Substitutions in a nanobody against an ASCH domain-containing protein

The target was an ASCH domain-containing protein: MLLSFKADVFERVKSGEKIYEHRRVFPDESVKAYLYISTPVKAIVGIMRLDNRVQIESWKKKYSYDEATLSRIDNYLSKHTVAMEITEFQMTNAIPLEKLRNDLPGFVVPQMYYYIENTELLKYLEKNLDPVGEPIKHSFDNIPPELICTH

The starting nanobody, numbered sequentially along its chain, was: DVQLVESGGGLVQPGGSLRLSCAASGFSIRNYILGWFRQAPGKEREFIGAIFRSDNFPFYAVSVKGRFTISRDNSKNTLYLQMNSLRPEDTAVYYCAAVGLDEDTGEEYIYWGQGTLVTVSS

Predicted structure:
Amino acid sequence: MLLSFKADVFERVKSGEKIYEHRRVFPDESVKAYLYISTPVKAIVGIMRLDNRVQIESWKKKYSYDEATLSRIDNYLSKHTVAMEITEFQMTNAIPLEKLRNDLPGFVVPQMYYYIENTELLKYLEKNLDPVGEPIKHSFDNIPPELICTH
Amino acid sequence: DVQLVESGGGLVQPGGSLRLSCAASGFSIRNYILGWFRQAPGKEREFIGAIFRSDNFPFYAVSVKGRFTISRDNSKNTLYLQMNSLRPEDTAVYYCAAVGLDEDTGEEYIYWGQGTLVTVSS
């Protein structure tokens, strides 16, 4: 999968402030997602693993003791239905859009995401992305309410 | 008034080095994601690299990795780009940018510099 984030959203994944990816529709399977950061960056910068799809509505019961969290859940449910755990993130060298278009003339910038299995894009990314630093791993044991529907 | 001003551009020979500065006024750079970009003649503006608010670990485009270094000095409110082993392909107008977040709306906004020209030619 090739997935699109804004730069601020991406920084919050790195900091641990964002451990869930929220969507209206998302596959119920473990996904390796290549990350494209939108304007102004316009580059592929890393790889994340998305897993363990959760219904956002199910958090209403789990966090029923916290009115601020319930309010955020209701706000997120206006646009989203599911959340995926961001279990791992690996920074890589950045491949800018100009280079992607030059090397892959049919490259399409993701609006939200699209699948890349069995594509030349996937082969290209596997060859040209090199890890930078250690992977970030998130834990999903005892999730505090401040991490729910905040990012 | 918010402003970013790039300086340090000029003519340099292949294999040479150049250091660009980006001075910010009207805001504190420590609160922003900071980036360097370039635009070669006839091309779109290209991402070079960025440094985040939460760490001092910059990341770079593959075309400049190992040759360019981004740093910041919060006390001088200034972002830097050290360019080494320059090539003719590095000829471009270089821009700095600061990416902020409007906490009330959740919308990102961007401050751009005016640009500084770097020419790499023998």

All structures and binding outcomes here were predicted from modeled complexes, and none was measured.

Round 1 tried Glu108Val+Ile110Tyr, and predicted engagement of the target waned relative to the starting design, the first incumbent. Both positions lay in the binder's CDR3. Glu108 had rested against target Lys6 and Asp8 and hydrogen-bonded to the backbone of Ala7 and Asp8, while Ile110 had touched target Pro40. A valine side chain cannot make those bonds, and tyrosine needs more room than isoleucine. The variant could not be placed reliably, however, and neither substitution could be blamed alone.

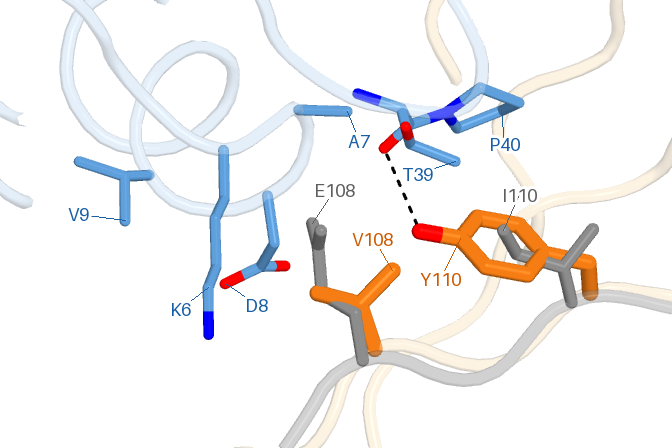
Glu108Val+Ile110Tyr near target Lys6, Ala7, Asp8 and Pro40, with old side chains in gray, new ones in orange and target residues in blue. Here and below, any dashes link polar atoms that lie close in one sampled model; only those that persist from model to model count as bonds in the text.

Round 2 entered Arg53Pro+Phe57Arg, and the predicted verdict was a severely impaired binder. In CDR2, Arg53 had formed salt bridges with Asp8 and Glu11 on a target helix, and a backbone hydrogen bond to Glu11. Binder Phe57 had leaned on target Val132. Proline has neither a charge nor a backbone NH, and arginine is a poor match for valine, so either change could have hurt. No dependable pose emerged.

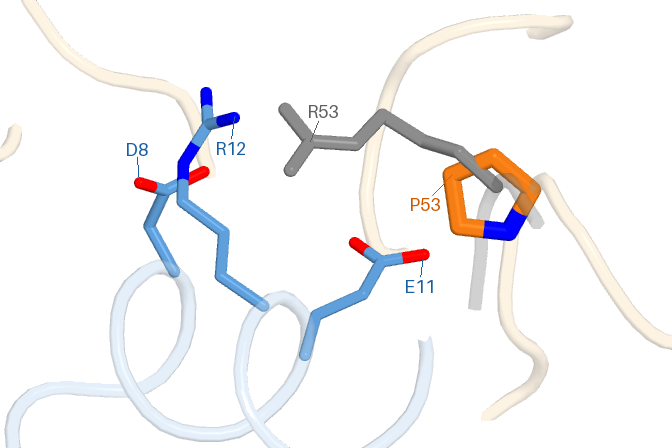
Arg53Pro beside target Asp8, Glu11 and Arg12, with the variant laid onto the earlier design's pose.

In round 3, the effect of Phe52Arg+Val99Phe on predicted binding was strongly negative. Phe52 in CDR2 had lain against target Phe10, Glu11 and Lys14, and Val99 in CDR3 against target Pro40. The pair replaced a well-packed ring with a flexible charge and added bulk beside the proline. Both were plausible costs, but the variant's position was too uncertain to show its contacts.

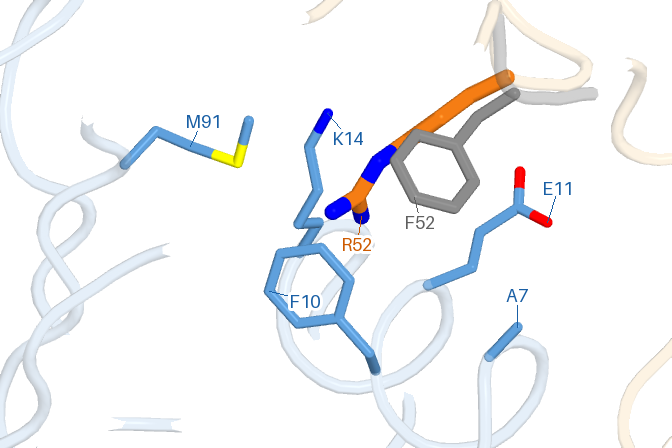
Phe52Arg among target Phe10, Glu11, Lys14 and Met91, superimposed on the earlier pose.

Round 4 set Glu108Trp+Ile110Leu against the target, with a large loss in predicted affinity. As in round 1, the binder gave up the glutamate that had bonded to the backbone of target Ala7 and Asp8, and reshaped its contact with target Pro40. Tryptophan may have been too bulky, though this remained an inference without a trustworthy pose or a single substitution.

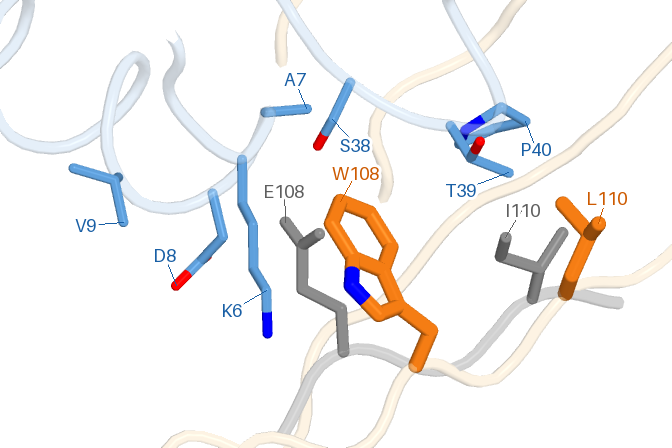
Glu108Trp+Ile110Leu near target Lys6, Ala7, Asp8 and Pro40.

Taken alone, Leu101Phe in round 5 was predicted to bind less tightly than the incumbent. Leu101 in CDR3 had sat against target Asp8. A larger, rigid ring may have fitted poorly beside that carboxylate, but the model did not settle on a binding position.

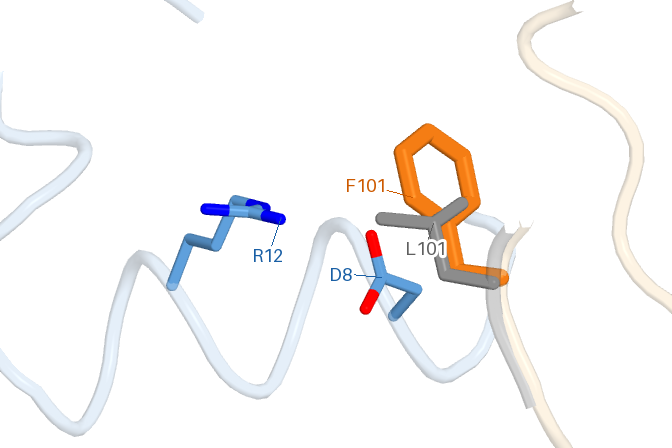
Leu101Phe beside target Asp8 and Arg12.

With Arg53Lys+Phe59Tyr in round 6, predicted engagement waned sharply. Both CDR2 substitutions were conservative. Lysine kept the charge that had paired with target Asp8 and Glu11, but lacked arginine's broad hydrogen-bonding group. Tyrosine added a hydroxyl to a ring that had nestled against the nonpolar target residues Val45, Met91 and Ala94. Either could have mattered, and no reliable complex was available to inspect.

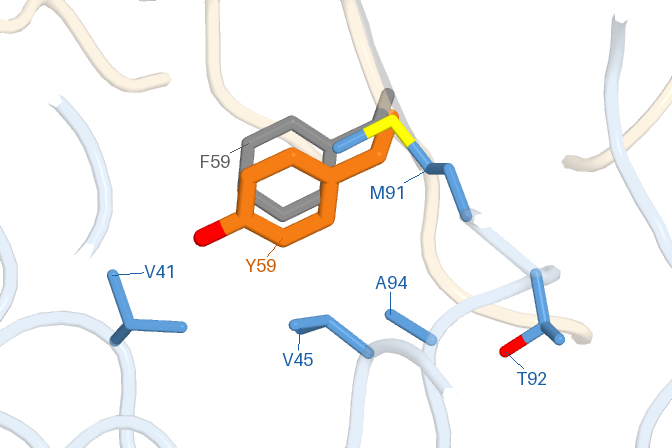
Phe59Tyr among target Val41, Val45, Met91 and Ala94.

Round 7 entered Ile110Val, and the predicted verdict was an improved binder. Valine, one carbon smaller, still touched target Pro40. Elsewhere, binder Lys43 came against target Glu98 and binder Glu107 formed a salt bridge with target Lys6, while binder Phe57 left target Val132. The smaller side chain may have let CDR3 settle more comfortably. This variant became the incumbent.

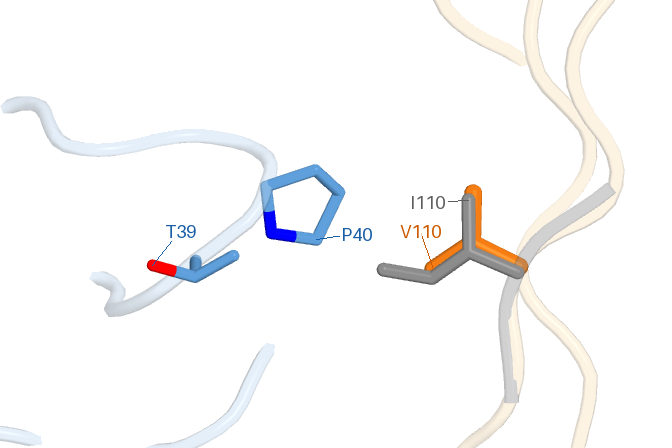
Ile110Val beside target Thr39 and Pro40.

In round 8, Arg53Gly+Ser54Gly had a strongly negative effect on computed binding. The pair removed the binder's Arg53 side chain, which had bridged to target Asp8 and Glu11, and the Ser54 hydroxyl, which had bonded to Glu11. Adjacent glycines may also have loosened CDR2. The variant found no convincing position on the target.

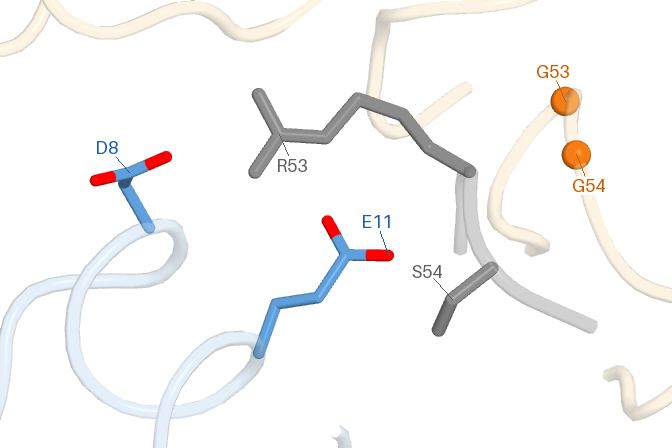
Arg53Gly+Ser54Gly near target Asp8 and Glu11, overlaid on the earlier pose.

Round 9 assessed Ser54Tyr and returned a loss in predicted affinity. The binder's serine had hydrogen-bonded to target Glu11 through backbone and side chain, whereas tyrosine only grazed it. The Lys43 and Glu107 contacts gained in round 7 disappeared, and binder Arg53 came near the like charge of target Arg12, although binder Phe57 regained target Val132. The ring was probably too large to take up serine's position against the helix.

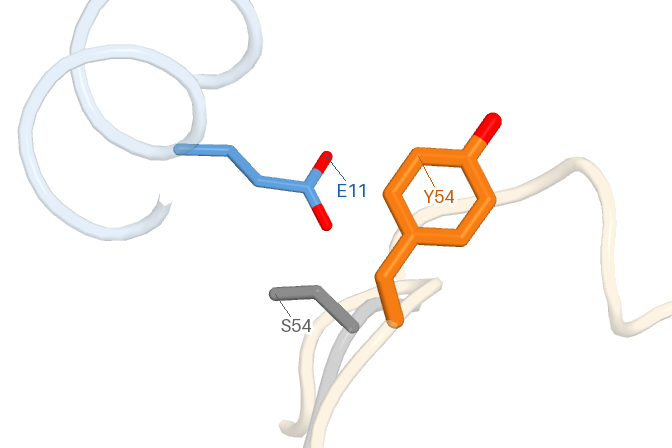
Ser54Tyr beside target Glu11.

On its own, Ile33Arg in round 10 was expected to bind far less tightly than the incumbent. Ile33 in CDR1 had contacted target Ala7 and Glu11. Despite the acidic residues nearby, the arginine variant yielded no credible pose. This suggested that the position needed nonpolar packing and could not readily accommodate a charge.

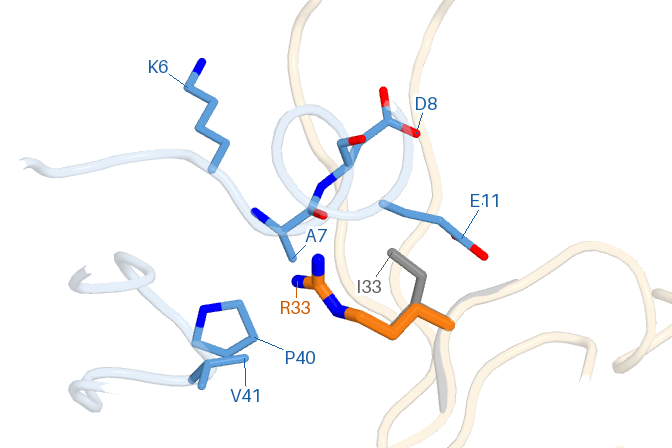
Ile33Arg near target Ala7, Asp8, Glu11 and Val41, laid onto the earlier pose.

Round 11 tried Val99Ile+Glu108Met, and predicted engagement intensified greatly. Binder Ile99 kept the contact with target Pro40 and offered more nonpolar surface. Met108 still lay along target Lys6 and Asp8, without glutamate's hydrogen bonds to the target backbone. Binder Gly106 gained a backbone hydrogen bond to target Lys6 as Glu107 lost its salt bridge there. Removing a negative charge beside Asp8 may have helped, but valine and tryptophan had also removed it in losing pairs, so methionine's slim, flexible shape may have counted too. Both substitutions were carried forward.

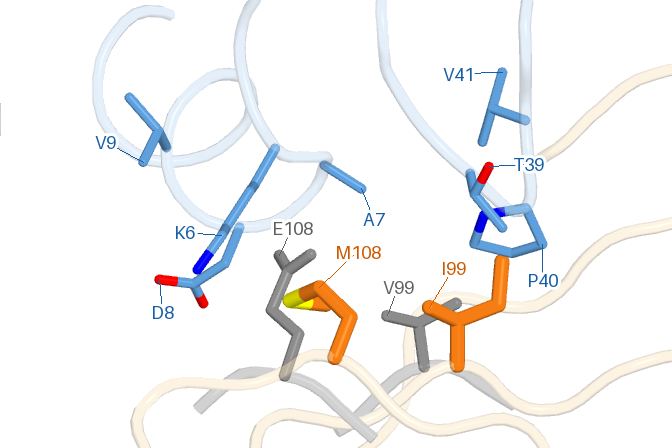
Val99Ile+Glu108Met near target Lys6, Asp8, Pro40 and Val41.

Round 12 entered Phe57Leu, and the predicted verdict was a roughly equivalent binder. In the incumbent, Phe57 lay against target Met91 and Val132, while leucine merely brushed target Lys14 and Val132. The ring's packing apparently contributed little. The incumbent stayed.

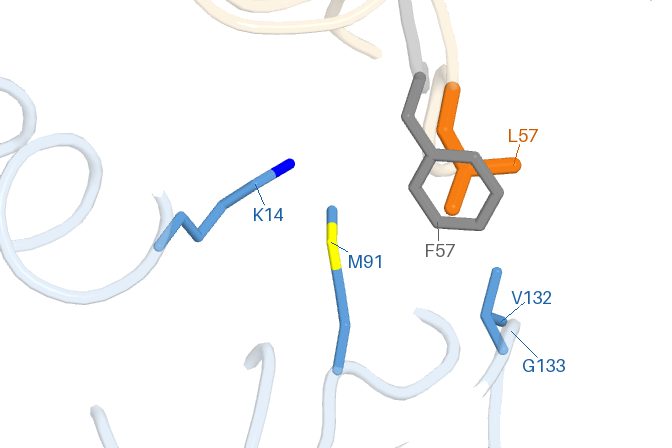
Phe57Leu near target Lys14, Met91 and Val132.

In round 13, the effect of Gly106Asn on predicted binding was about neutral. This CDR3 residue bonded to target Lys6 through its backbone, and asparagine kept that bond, which probably explained the tolerance. The substitution was not retained.

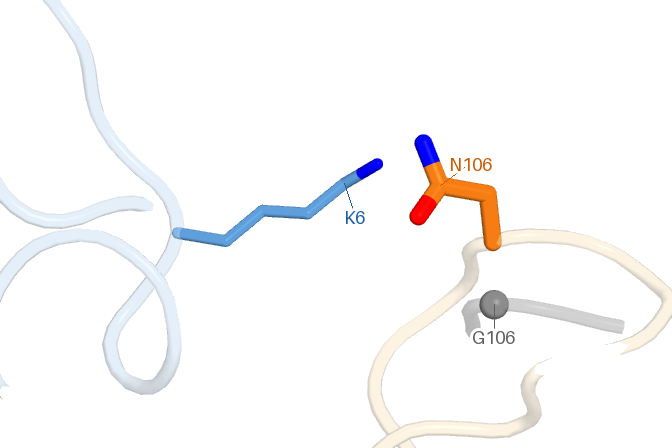
Gly106Asn beside target Lys6.

Round 14 set Ile99Trp against the target, with a loss in computed affinity. Tryptophan reached beyond target Pro40 to Ala7 and Val41. Target Asp8 gained packing from binder Ile33 and a backbone hydrogen bond from Leu101, but lost touch with Met108. The wider contacts did not explain the loss, though the large ring may have strained the fit around it.

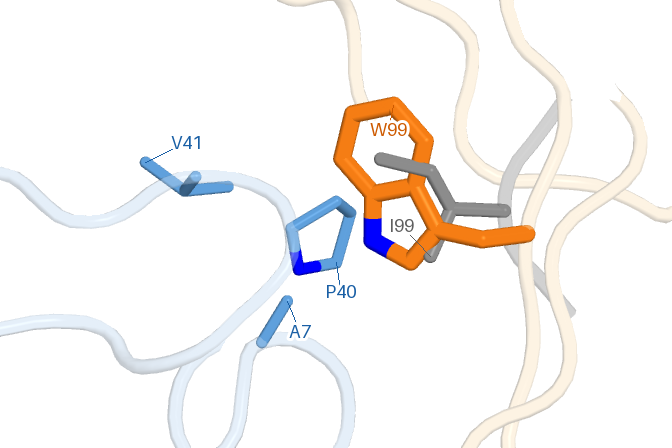
Ile99Trp among target Ala7, Pro40 and Val41.

Taken as a pair, Asp102Ser+Met108Tyr in round 15 was predicted to bind far less tightly than the incumbent. Binder position 102 in CDR3 made no lasting contact before or after. Tyr108 lay against target Ala7 and Pro40 instead of Lys6 and Asp8. Binder Ile33 picked up target Glu11, but the binder lost the Arg53 salt bridge to Asp8, the Ser54 side-chain bond to Glu11 and the Gly106 bond to Lys6. Tyrosine seemed the likelier cause, although Asp102 could have supported the loop's shape.

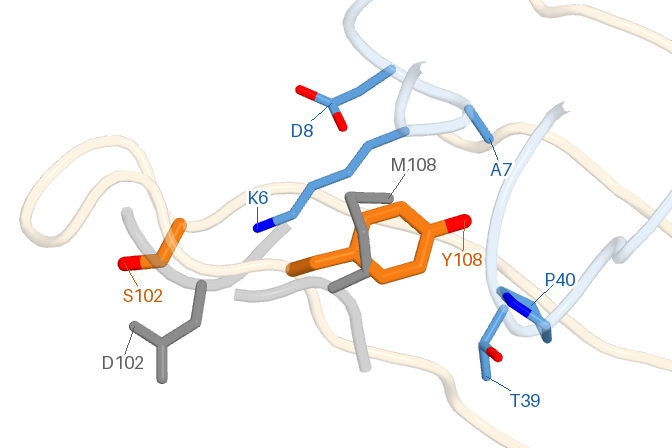
Asp102Ser+Met108Tyr with target Lys6, Ala7, Asp8 and Pro40.

With Ile99Val in round 16, predicted engagement waned. Valine still touched target Pro40, but binder Arg53 lost its salt bridge to target Asp8, and binder Phe59 parted from target Ala94. By undoing half of round 11, this variant indicated that isoleucine contributed in its own right when Met108 was present. With tryptophan also worse, an intermediate size seemed to fit best, and Ile99 stayed.

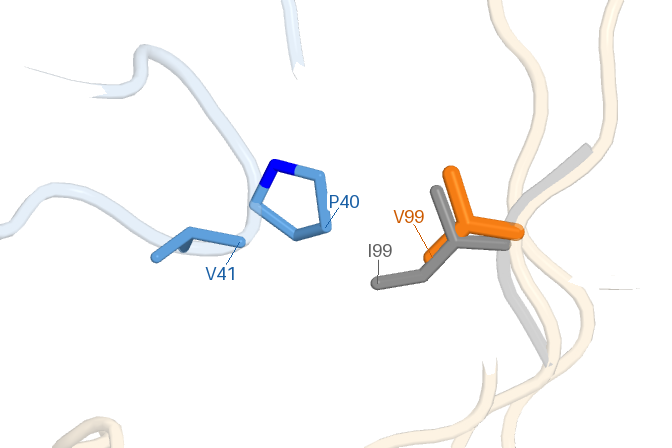
Ile99Val beside target Pro40 and Val41.

Round 17 entered Ile33Phe+Val110Thr, and the predicted verdict was an improved binder. The incumbent's Ile33 touched only target Ala7, whereas Phe33 reached Phe10 and Glu11 as well. Thr110, similar to valine in shape, stayed on target Pro40. Binder Phe52 gained target Met91 and Phe57 gained target Lys14, while the Arg53 salt bridge to target Asp8 and the Ser54 hydrogen bonds to target Glu11 were lost. Broader aromatic packing may have outweighed those losses, but neither substitution was tested alone. Both were kept.

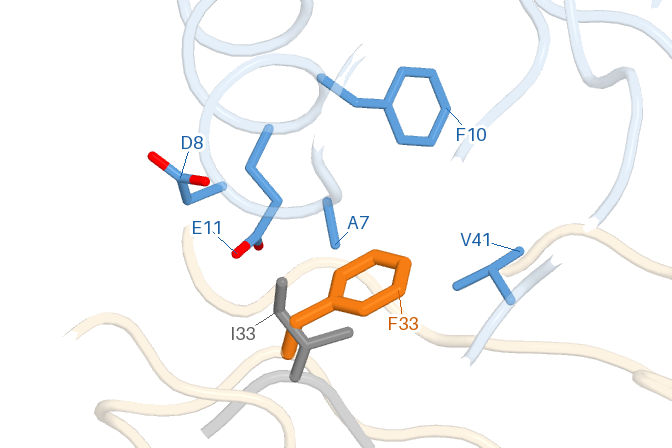
Ile33Phe among target Ala7, Phe10, Glu11 and Val41.

The best design overall carried Ile33Phe+Val99Ile+Glu108Met+Ile110Thr. It had a confidently modeled interface and was predicted to bind far better than the start. Its sequence was: DVQLVESGGGLVQPGGSLRLSCAASGFSIRNYFLGWFRQAPGKEREFIGAIFRSDNFPFYAVSVKGRFTISRDNSKNTLYLQMNSLRPEDTAVYYCAAIGLDEDTGEMYTYWGQGTLVTVSS

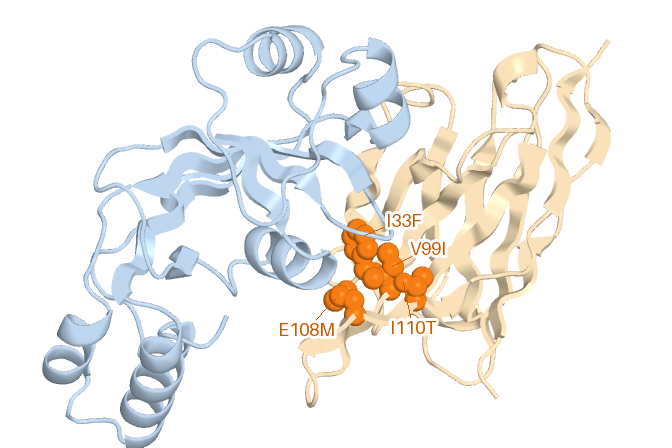
The whole final complex, with the target in pale blue, the binder in pale orange and side chains that differ from the start as orange spheres.

Along the target helix from Ala7 to Lys14, the predictions favored aromatic packing flanked by complementary charges. Binder Phe33 and Phe52 supplied the rings, while Arg53 paired with target Glu11 and Asp55 with target Lys14. In CDR3 they favored moderate size: isoleucine at 99 and a small branched residue at 110 against target Pro40, leucine at 101 against Asp8, and flexible methionine at 108 along Lys6 and Asp8.

Binder Phe59 covered the nonpolar target patch of Phe10, Val45 and Met91. The framework also carried part of the interface, with Phe37, Phe47 and Trp112 around target Pro40 and Val41, and the backbones of Tyr60 and Val62 bonded to that of target Ala94. Those framework positions were never varied, so their preferences remained unknown.

The predictions tolerated leucine at binder position 57 and asparagine at 106. They disfavored arginine at 33 and the aromatic rings tried at 54, 99 and 101. On the weaker evidence of paired substitutions, they also argued against rings at 108 or 110 and against replacing Phe52, Arg53 or Phe59.